# Varying a nanobody against a YlbF family regulator

The target is a YlbF family regulator from Methanothermobacter.

Target sequence: MVIDPRFYKEQVEELGIEGIEIDPSSEEEALRILREVEDAIRNLKRIRYNLHMDMRLIRREYLEKMRDPDIRGDVKRRRALMDERDNLLGPYEGVDRIIDTLLEQLEEASIFLREYAGLEIASTEEW

Starting nanobody: QVQLQESGGGLVQPGSSLRLSCAASGFIFALRAMAWVRQAPGKGPEWVSSISGLDGDTWYATSVKGRFSISRDNPSKTLYLQMNSLRPEDSAVYYCARIKSTGSSFEIIYRGQGTQVTVSS

Predicted complex (target, then binder):
């Protein structure tokens, strides 16, 4: 049983990422915002994992349908099933791309916030 | 630092097309509702079109519906306005805006410097 991809979009929206302002006025504020960013990243990765699990279940289901002898020997029926699968997967792939984009932008924010707060992770000059 | 930079305006004849672009930086673009707003000389600002962050739902002012198309590319942090069948009354400075939607209304949080569109016969 898979979850409707609209539900995954709702989960992303409920994280409140759009309310995170990357505009610290102090090191203390930068650390507070960083915690929000890191929490968002963790939750997005959890959502993405569940989304990918549903996509795998869909792919497995259609693979099994294509093993039917009546399907396997019929090019038209096989193509129809592949199109049906792809149409079903499309919305999931859309949410996956949104999550990928958000993760990239949140990672950029994390780097900025750490530098602002003086949390230099790796100075290549000093090791 | 929030930055919105519009481009793609110009001088064209009626019936022509133009594509406006807006490069965004300094915020989490992918979830932000965005809009195009225009202002003709001597007039107040006029809302043109909006697009939601996640769902990509779009809305248009009655005066442009069917002729203009708003879109976005979240990975490149870019907002677009495809303007077709341009009319002299479309002449204005077009602004890219970061908005906060509240039901049937919105509040402009940031806007760029704008790009001039002139449609003259």
């Amino acid at each position: 049983m898979v979850i409707d991809p609209r539900f995954y979009k709702e989960q992303v929206e409920e994280l409140g990422i759009e309310g995170i302002e990357i505009d610290p006025s102090s090191e203390e504020e930068a650390l507070r915002i960083l915690r929000e960013v890191e929490d968002a990243i963790r939750n997005l990765k959890r959502i993405r994992y569940n989304l990918h699990m549903d996509m795998r279940l869909i792919r497995r289901e259609y693979l099994e349908k294509m093993r039917d002898p009546d399907i396997r020997g019929d090019v038209k029926r096989r193509r129809a099933l592949m199109d049906e699968r792809d149409n079903l997967l499309g919305p999931y792939e859309g949410v996956d791309r949104i999550i990928d984009t958000l993760l990239e932008q949140l990672e950029e924010a994390s780097i900025f916030l750490r530098e602002y707060a003086g949390l230099e992770i790796a100075s290549t000059e000093e090791w | 630092q929030v930055q919105l930079q519009e481009s793609g305006g110009g001088l064209v004849q009626p019936g022509s097309s133009l594509r406006l672009s807006c490069a965004a930086s300094g915020f989490i673009f992918a979830l932000r509702a965005m809009a195009w707003v225009r202002q003709a000389p001597g007039k107040g600002p006029e809302w043109v079109s909006s697009i939601s962050g996640l769902d990509g739902d779009t809305w248009y002012a009655t005066s442009v519906k069917g002729r203009f198309s708003i879109s976005r590319d979240n990975p490149s942090k870019t907002l677009y306005l495809q303007m077709n069948s341009l009319r002299p009354e479309d002449s204005a400075v077009y602004y890219c805006a970061r908005i906060k939607s509240t039901g049937s209304s919105f509040e402009i949080i940031y806007r760029g410097q704008g790009t001039q569109v002139t449609v003259s016969s």

Every structure here is computer-generated, and every effect on binding is predicted from those structures rather than measured.

## CDR1 and the binder's arginines

The first candidate combines I28H and A30L in CDR1. As far as predicted binding goes, the pair is detrimental. Originally, Ile28 rests against the target's Ile17, Gln105 and Leu106, and Ala30 against its Leu102. The mutant cannot be placed reliably, perhaps because this greasy patch resists added polarity or bulk.

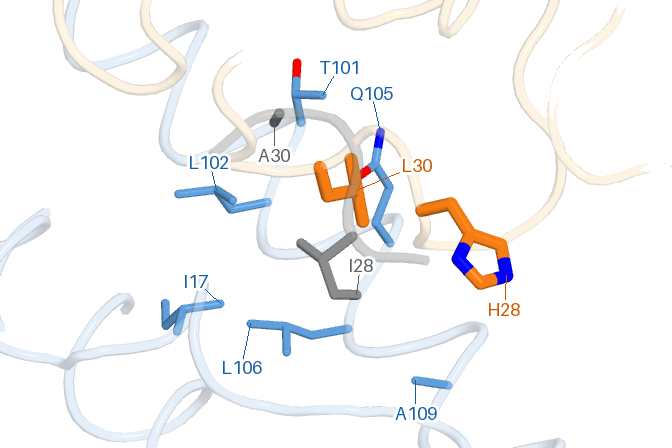
I28H and A30L overlaid on the earlier pose, with old side chains gray, new ones orange and target residues, including Leu102 and Leu106, blue. The close-ups each come from a single predicted structure, whose polar contacts are dashed; a bond that most other predictions lack is treated as absent in the text.

Next come F29M and, in CDR3, R98Y. For modelled binding, they are harmful, and no convincing complex emerges. The binder's Phe29 bonds to target Gln105 through its backbone, which methionine could also do. Tyrosine, however, cannot replace Arg98's salt bridge to target Glu21, making it the likelier culprit.

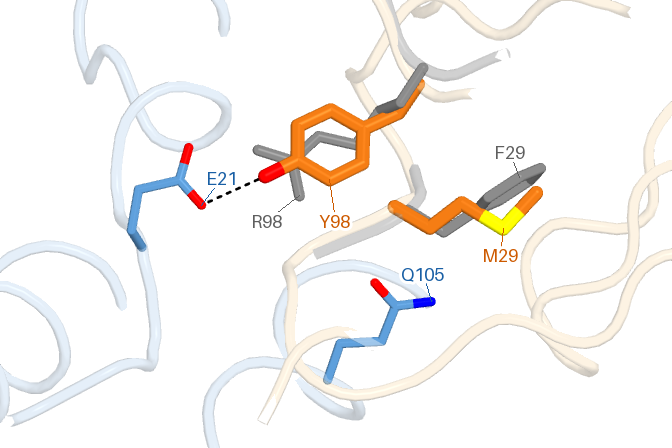
F29M and R98Y with target Glu21 and Gln105.

Here's the takeaway for R32Y with L54D: predicted binding deteriorates. Arg32 originally engages the target's Glu18 backbone and Glu21, while Leu54 in CDR2 touches its Glu13 and Ile98. The new arrangement is uncertain, but an aspartate near Glu13 could be repelled.

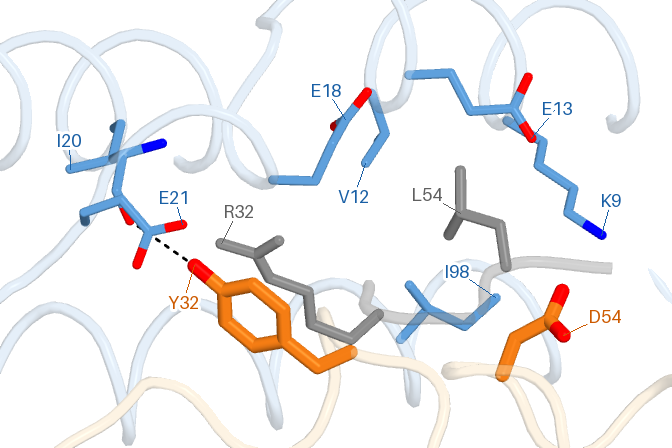
R32Y and L54D with target Glu13, Glu18, Glu21 and Ile98.

Here R32S is examined alone. Computed binding is essentially unaffected, so the starting design stays. Serine makes no lasting contact, but the binder's Arg98 picks up a hydrogen bond to the target's Glu18 backbone, which may compensate.

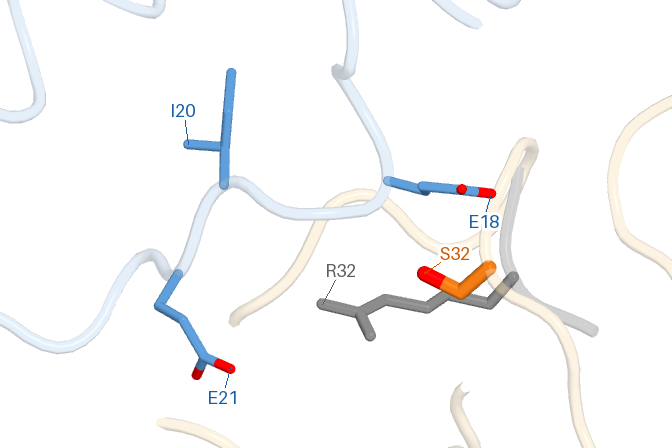
R32S beside target Glu18, Ile20 and Glu21.

## The surface around target Leu102

The next candidate pairs L31A with L54F. As far as predicted binding goes, this is highly beneficial, and it becomes the best design so far. Ala31 keeps leucine's contacts with target Ile17 and Glu18 but releases Leu102. Phe54 still touches target Glu13 and exchanges Ile98 for Val12 and Leu102. Shrinking one side chain may make room for the other's aromatic ring, though this candidate cannot separate their contributions.

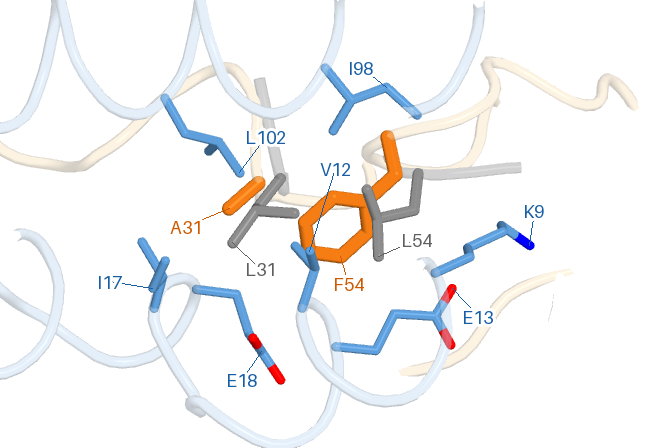
L31A and L54F among target Val12, Glu13, Ile17 and Leu102.

## CDR1 along the target's loop

With both mutations carried forward, F27V follows. For modelled binding, it is neutral, and it is not kept. Phe27 only grazes target Ile22, whereas valine sits against Ile22 and Ala109. The binder's arginines gain hydrogen bonds to the target backbone, but its Ile28 leaves target Gln105. Extra contacts do not always add up to an advantage.

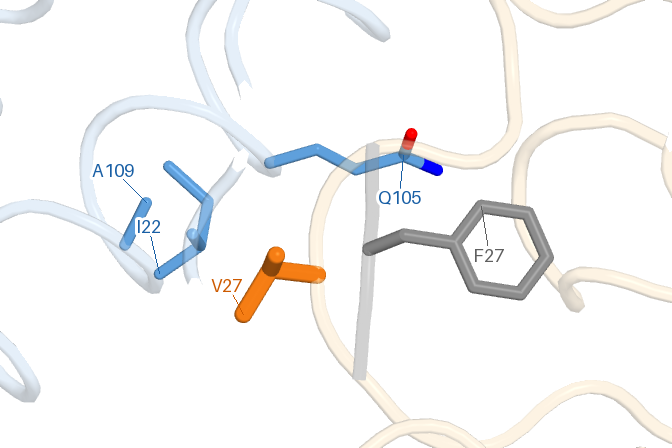
F27V near target Ile22 and Ala109, with the old binder overlaid on the new pose.

The takeaway for I28Y with F54I: predicted binding deteriorates sharply. Both original residues nestle against largely hydrophobic surfaces, and the mutant has no dependable placement. Tyrosine may crowd the target's Ile22 and Leu106, while isoleucine may fail to span its Val12 and Leu102.

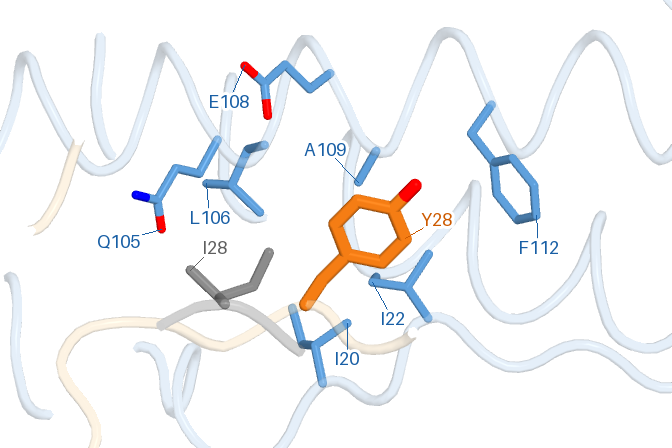
I28Y overlaid on the earlier pose, near target Ile22, Gln105 and Leu106.

Now I28L and R32Y are examined together. Computed binding is diminished. Leu28 keeps most of isoleucine's partners, trading target Ile17 for Ile20. Tyr32 retains the hydrogen bond to the target's Glu18 backbone and adds one to Ile20. These contacts do not explain the decline.

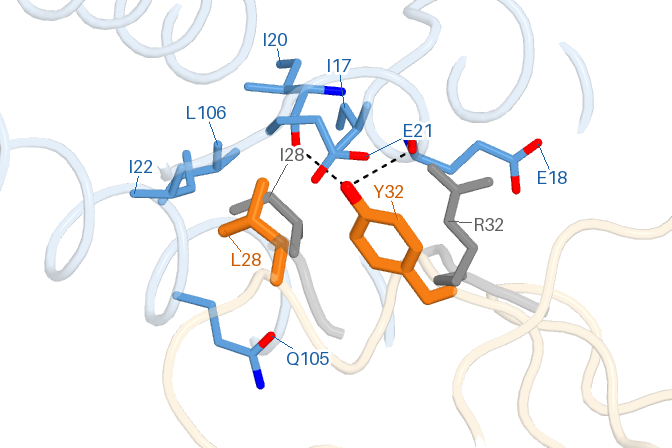
I28L and R32Y with target Ile17, Glu18, Ile20 and Ile22.

As far as binding goes, F27H is predicted to be beneficial, and it joins the best design so far. Where phenylalanine only brushes the target, histidine lies against its Ile22, Ala109 and Phe112. The binder's Ala30 also meets target Leu102, and both arginines gain hydrogen bonds to the target backbone. Valine brings those same bonds without benefit, so the compact ring's contact with Phe112 may be the difference.

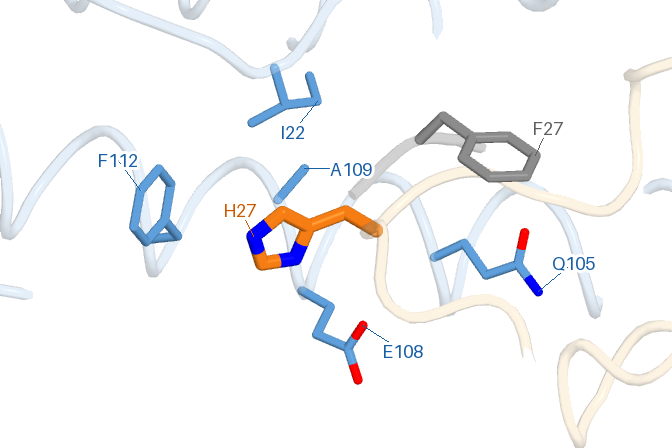
F27H near target Ile22, Ala109 and Phe112, with the old binder overlaid on the new pose.

R32S returns on this new background. For modelled binding, it is detrimental. Serine scarcely reaches target Glu18, giving up arginine's hydrogen bonds and its salt bridge to target Glu21. The binder's His27 loses its packing too. Arg32 may help hold that histidine in place, which would explain why the same mutation is harmless in the starting design.

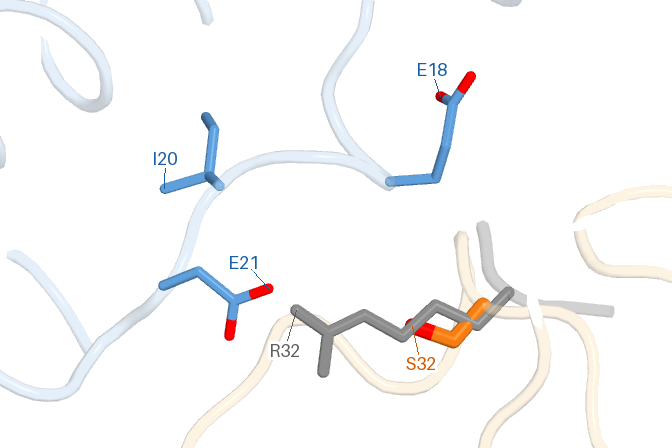
R32S with the target's Glu18, Ile20 and Glu21.

## CDR2, CDR1 and the target's helices

Here's the takeaway for D55L: predicted binding improves, and the mutation is kept. Aspartate forms a salt bridge with target Lys9, whereas leucine lies along both Lys9 and Glu13. Charged residues have hydrocarbon stems, and leucine may exploit these while removing a negative charge near the glutamate. The gain comes even though the binder's Arg32 loses its salt bridge to target Glu21.

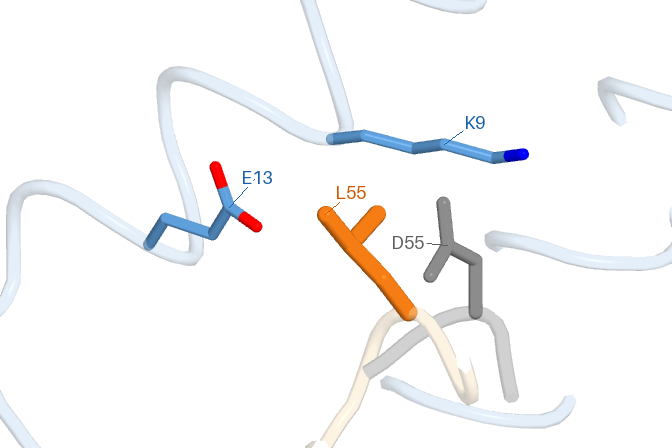
D55L beside target Lys9 and Glu13.

Here I28T is examined with F54I. Computed binding is greatly diminished. In the best design so far, Ile28 touches target Ile22, Leu106 and Ala109, and Phe54 touches target Val12, Ile98 and Leu102. The mutant yields no trustworthy complex, plausibly because both positions lose hydrophobic surface.

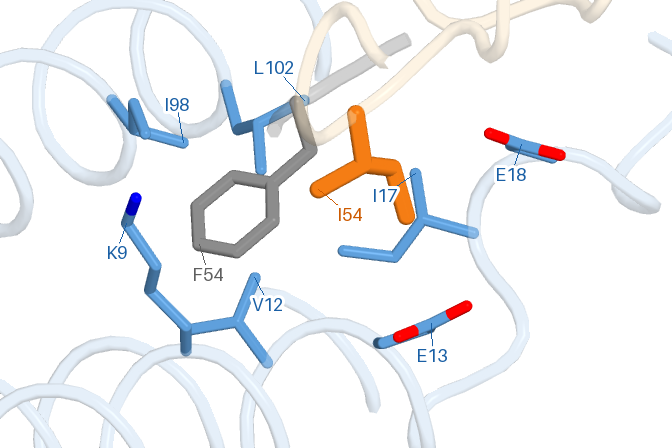
F54I among target Val12, Ile98 and Leu102.

As far as predicted binding goes, A30S is strongly detrimental. Alanine touches target Leu102 and bonds through its backbone to target Gln105. Serine still hydrogen-bonds to Gln105 but loses Leu102, and the binder's Leu55 leaves target Glu13. A hydroxyl may be costly in a snug spot suited to a methyl group.

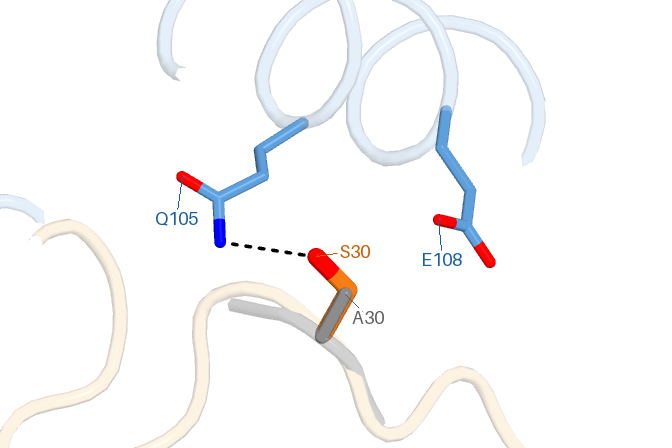
A30S near target Gln105 and Glu108, with the old binder overlaid on the new pose.

The next candidate carries H27S and F54W. For modelled binding, the combination is very harmful, and its position on the target is unresolved. Serine is probably too short to reproduce histidine's contacts with target Ile22 and Phe112, and tryptophan may overfill phenylalanine's space. Either could be responsible.

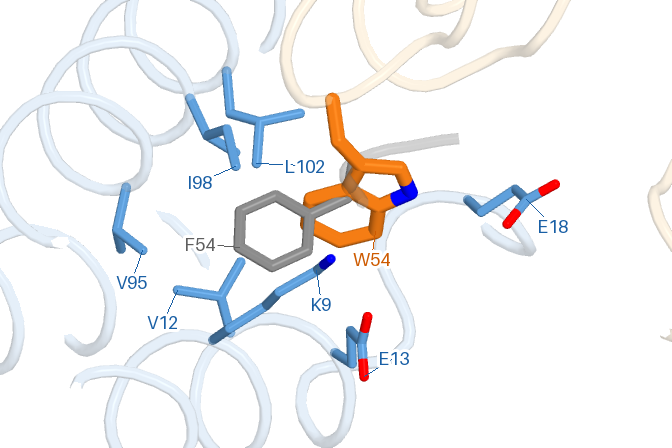
F54W among target Val12, Val95, Ile98 and Leu102.

## Around target Ile17, Glu18 and Glu21

The takeaway for R98A: predicted binding deteriorates steeply. The salt bridge to target Glu21 disappears, and alanine offers no stable contact in return. The binder's Ile28, Arg32 and Leu55 also lose contacts, although Leu55 gains target Ile98. Arg98 may therefore steady the wider interface.

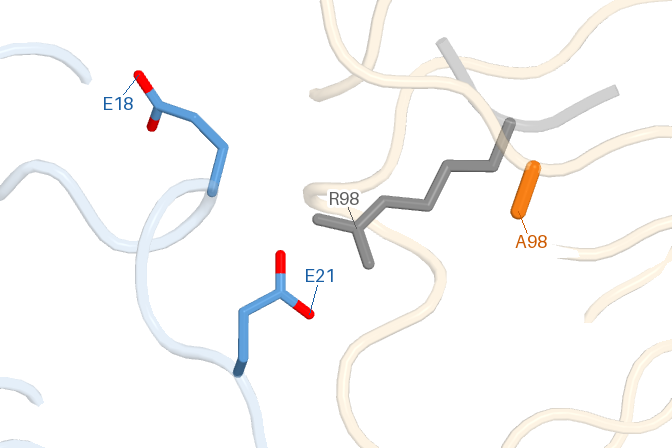
R98A beside target Glu18 and Glu21.

Here R32K is examined. Computed binding is diminished. Lysine preserves the hydrogen bonds to the target's Glu18 and Ile20 backbone and even adds a salt bridge to its Glu21. The binder's Leu55 slips off target Glu13, but the contacts give no clear explanation.

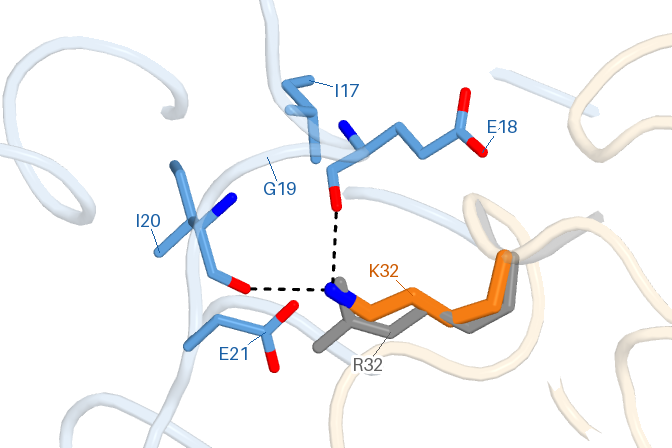
R32K with target Glu18, Ile20 and Glu21.

A31L restores a starting residue. As far as predicted binding goes, it is strongly detrimental. Ala31 touches target Ile17, while leucine turns to target Leu102, which the binder's Phe54 then loses. This single mutation shows that alanine matters here, and it supports the idea that large residues at binder positions 31 and 54 compete for space.

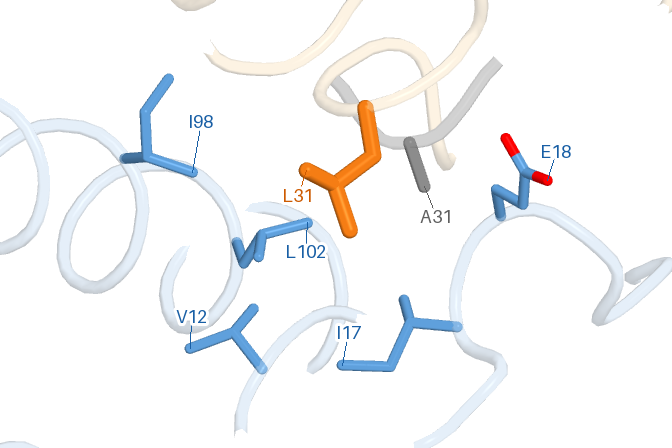
A31L among target Ile17, Ile98 and Leu102.

## The whole interface

The best design overall carries F27H, L31A, L54F and D55L. It is predicted to bind far better than the start, and its interface is modelled with confidence.

Final sequence: QVQLQESGGGLVQPGSSLRLSCAASGHIFAARAMAWVRQAPGKGPEWVSSISGFLGDTWYATSVKGRFSISRDNPSKTLYLQMNSLRPEDSAVYYCARIKSTGSSFEIIYRGQGTQVTVSS

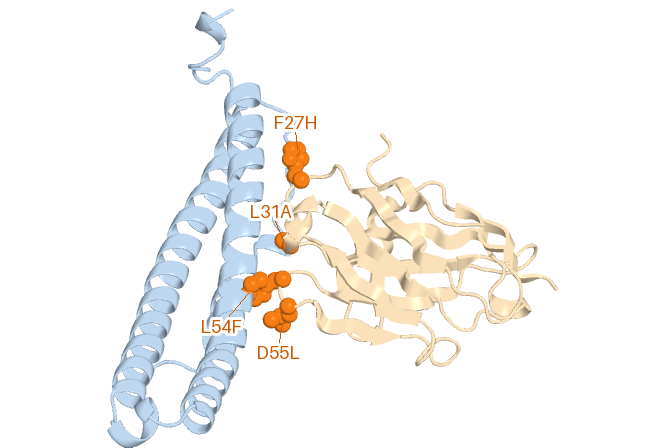
The final complex, with the target pale blue, the binder pale orange and side chains that differ from the start as orange spheres.

The predictions favor a closely fitted CDR1. It has histidine at 27 against target Ile22 and Phe112, isoleucine at 28 against target Leu106 and its neighbors, and alanines at 30 and 31 against target Leu102 and Ile17. In CDR2, they favor phenylalanine at 54 across target Val12, Ile98 and Leu102, with leucine at 55 along target Lys9 and Glu13. Binder positions 28 and 54 never change alone, so those preferences are less certain.

Polar contacts complete the modelled interface. Arginine is favored at 32, bonding to the target backbone, and at 98, pairing with target Glu21. The binder's Phe29 and Asn74 make backbone hydrogen bonds to target Gln105, and its Lys77 pairs with target Glu108, though no candidate varies the framework.

On this design, the predictions argue against serine at 30, bulk at 31, aspartate at 55, and replacing either arginine, even with lysine in the case of Arg32.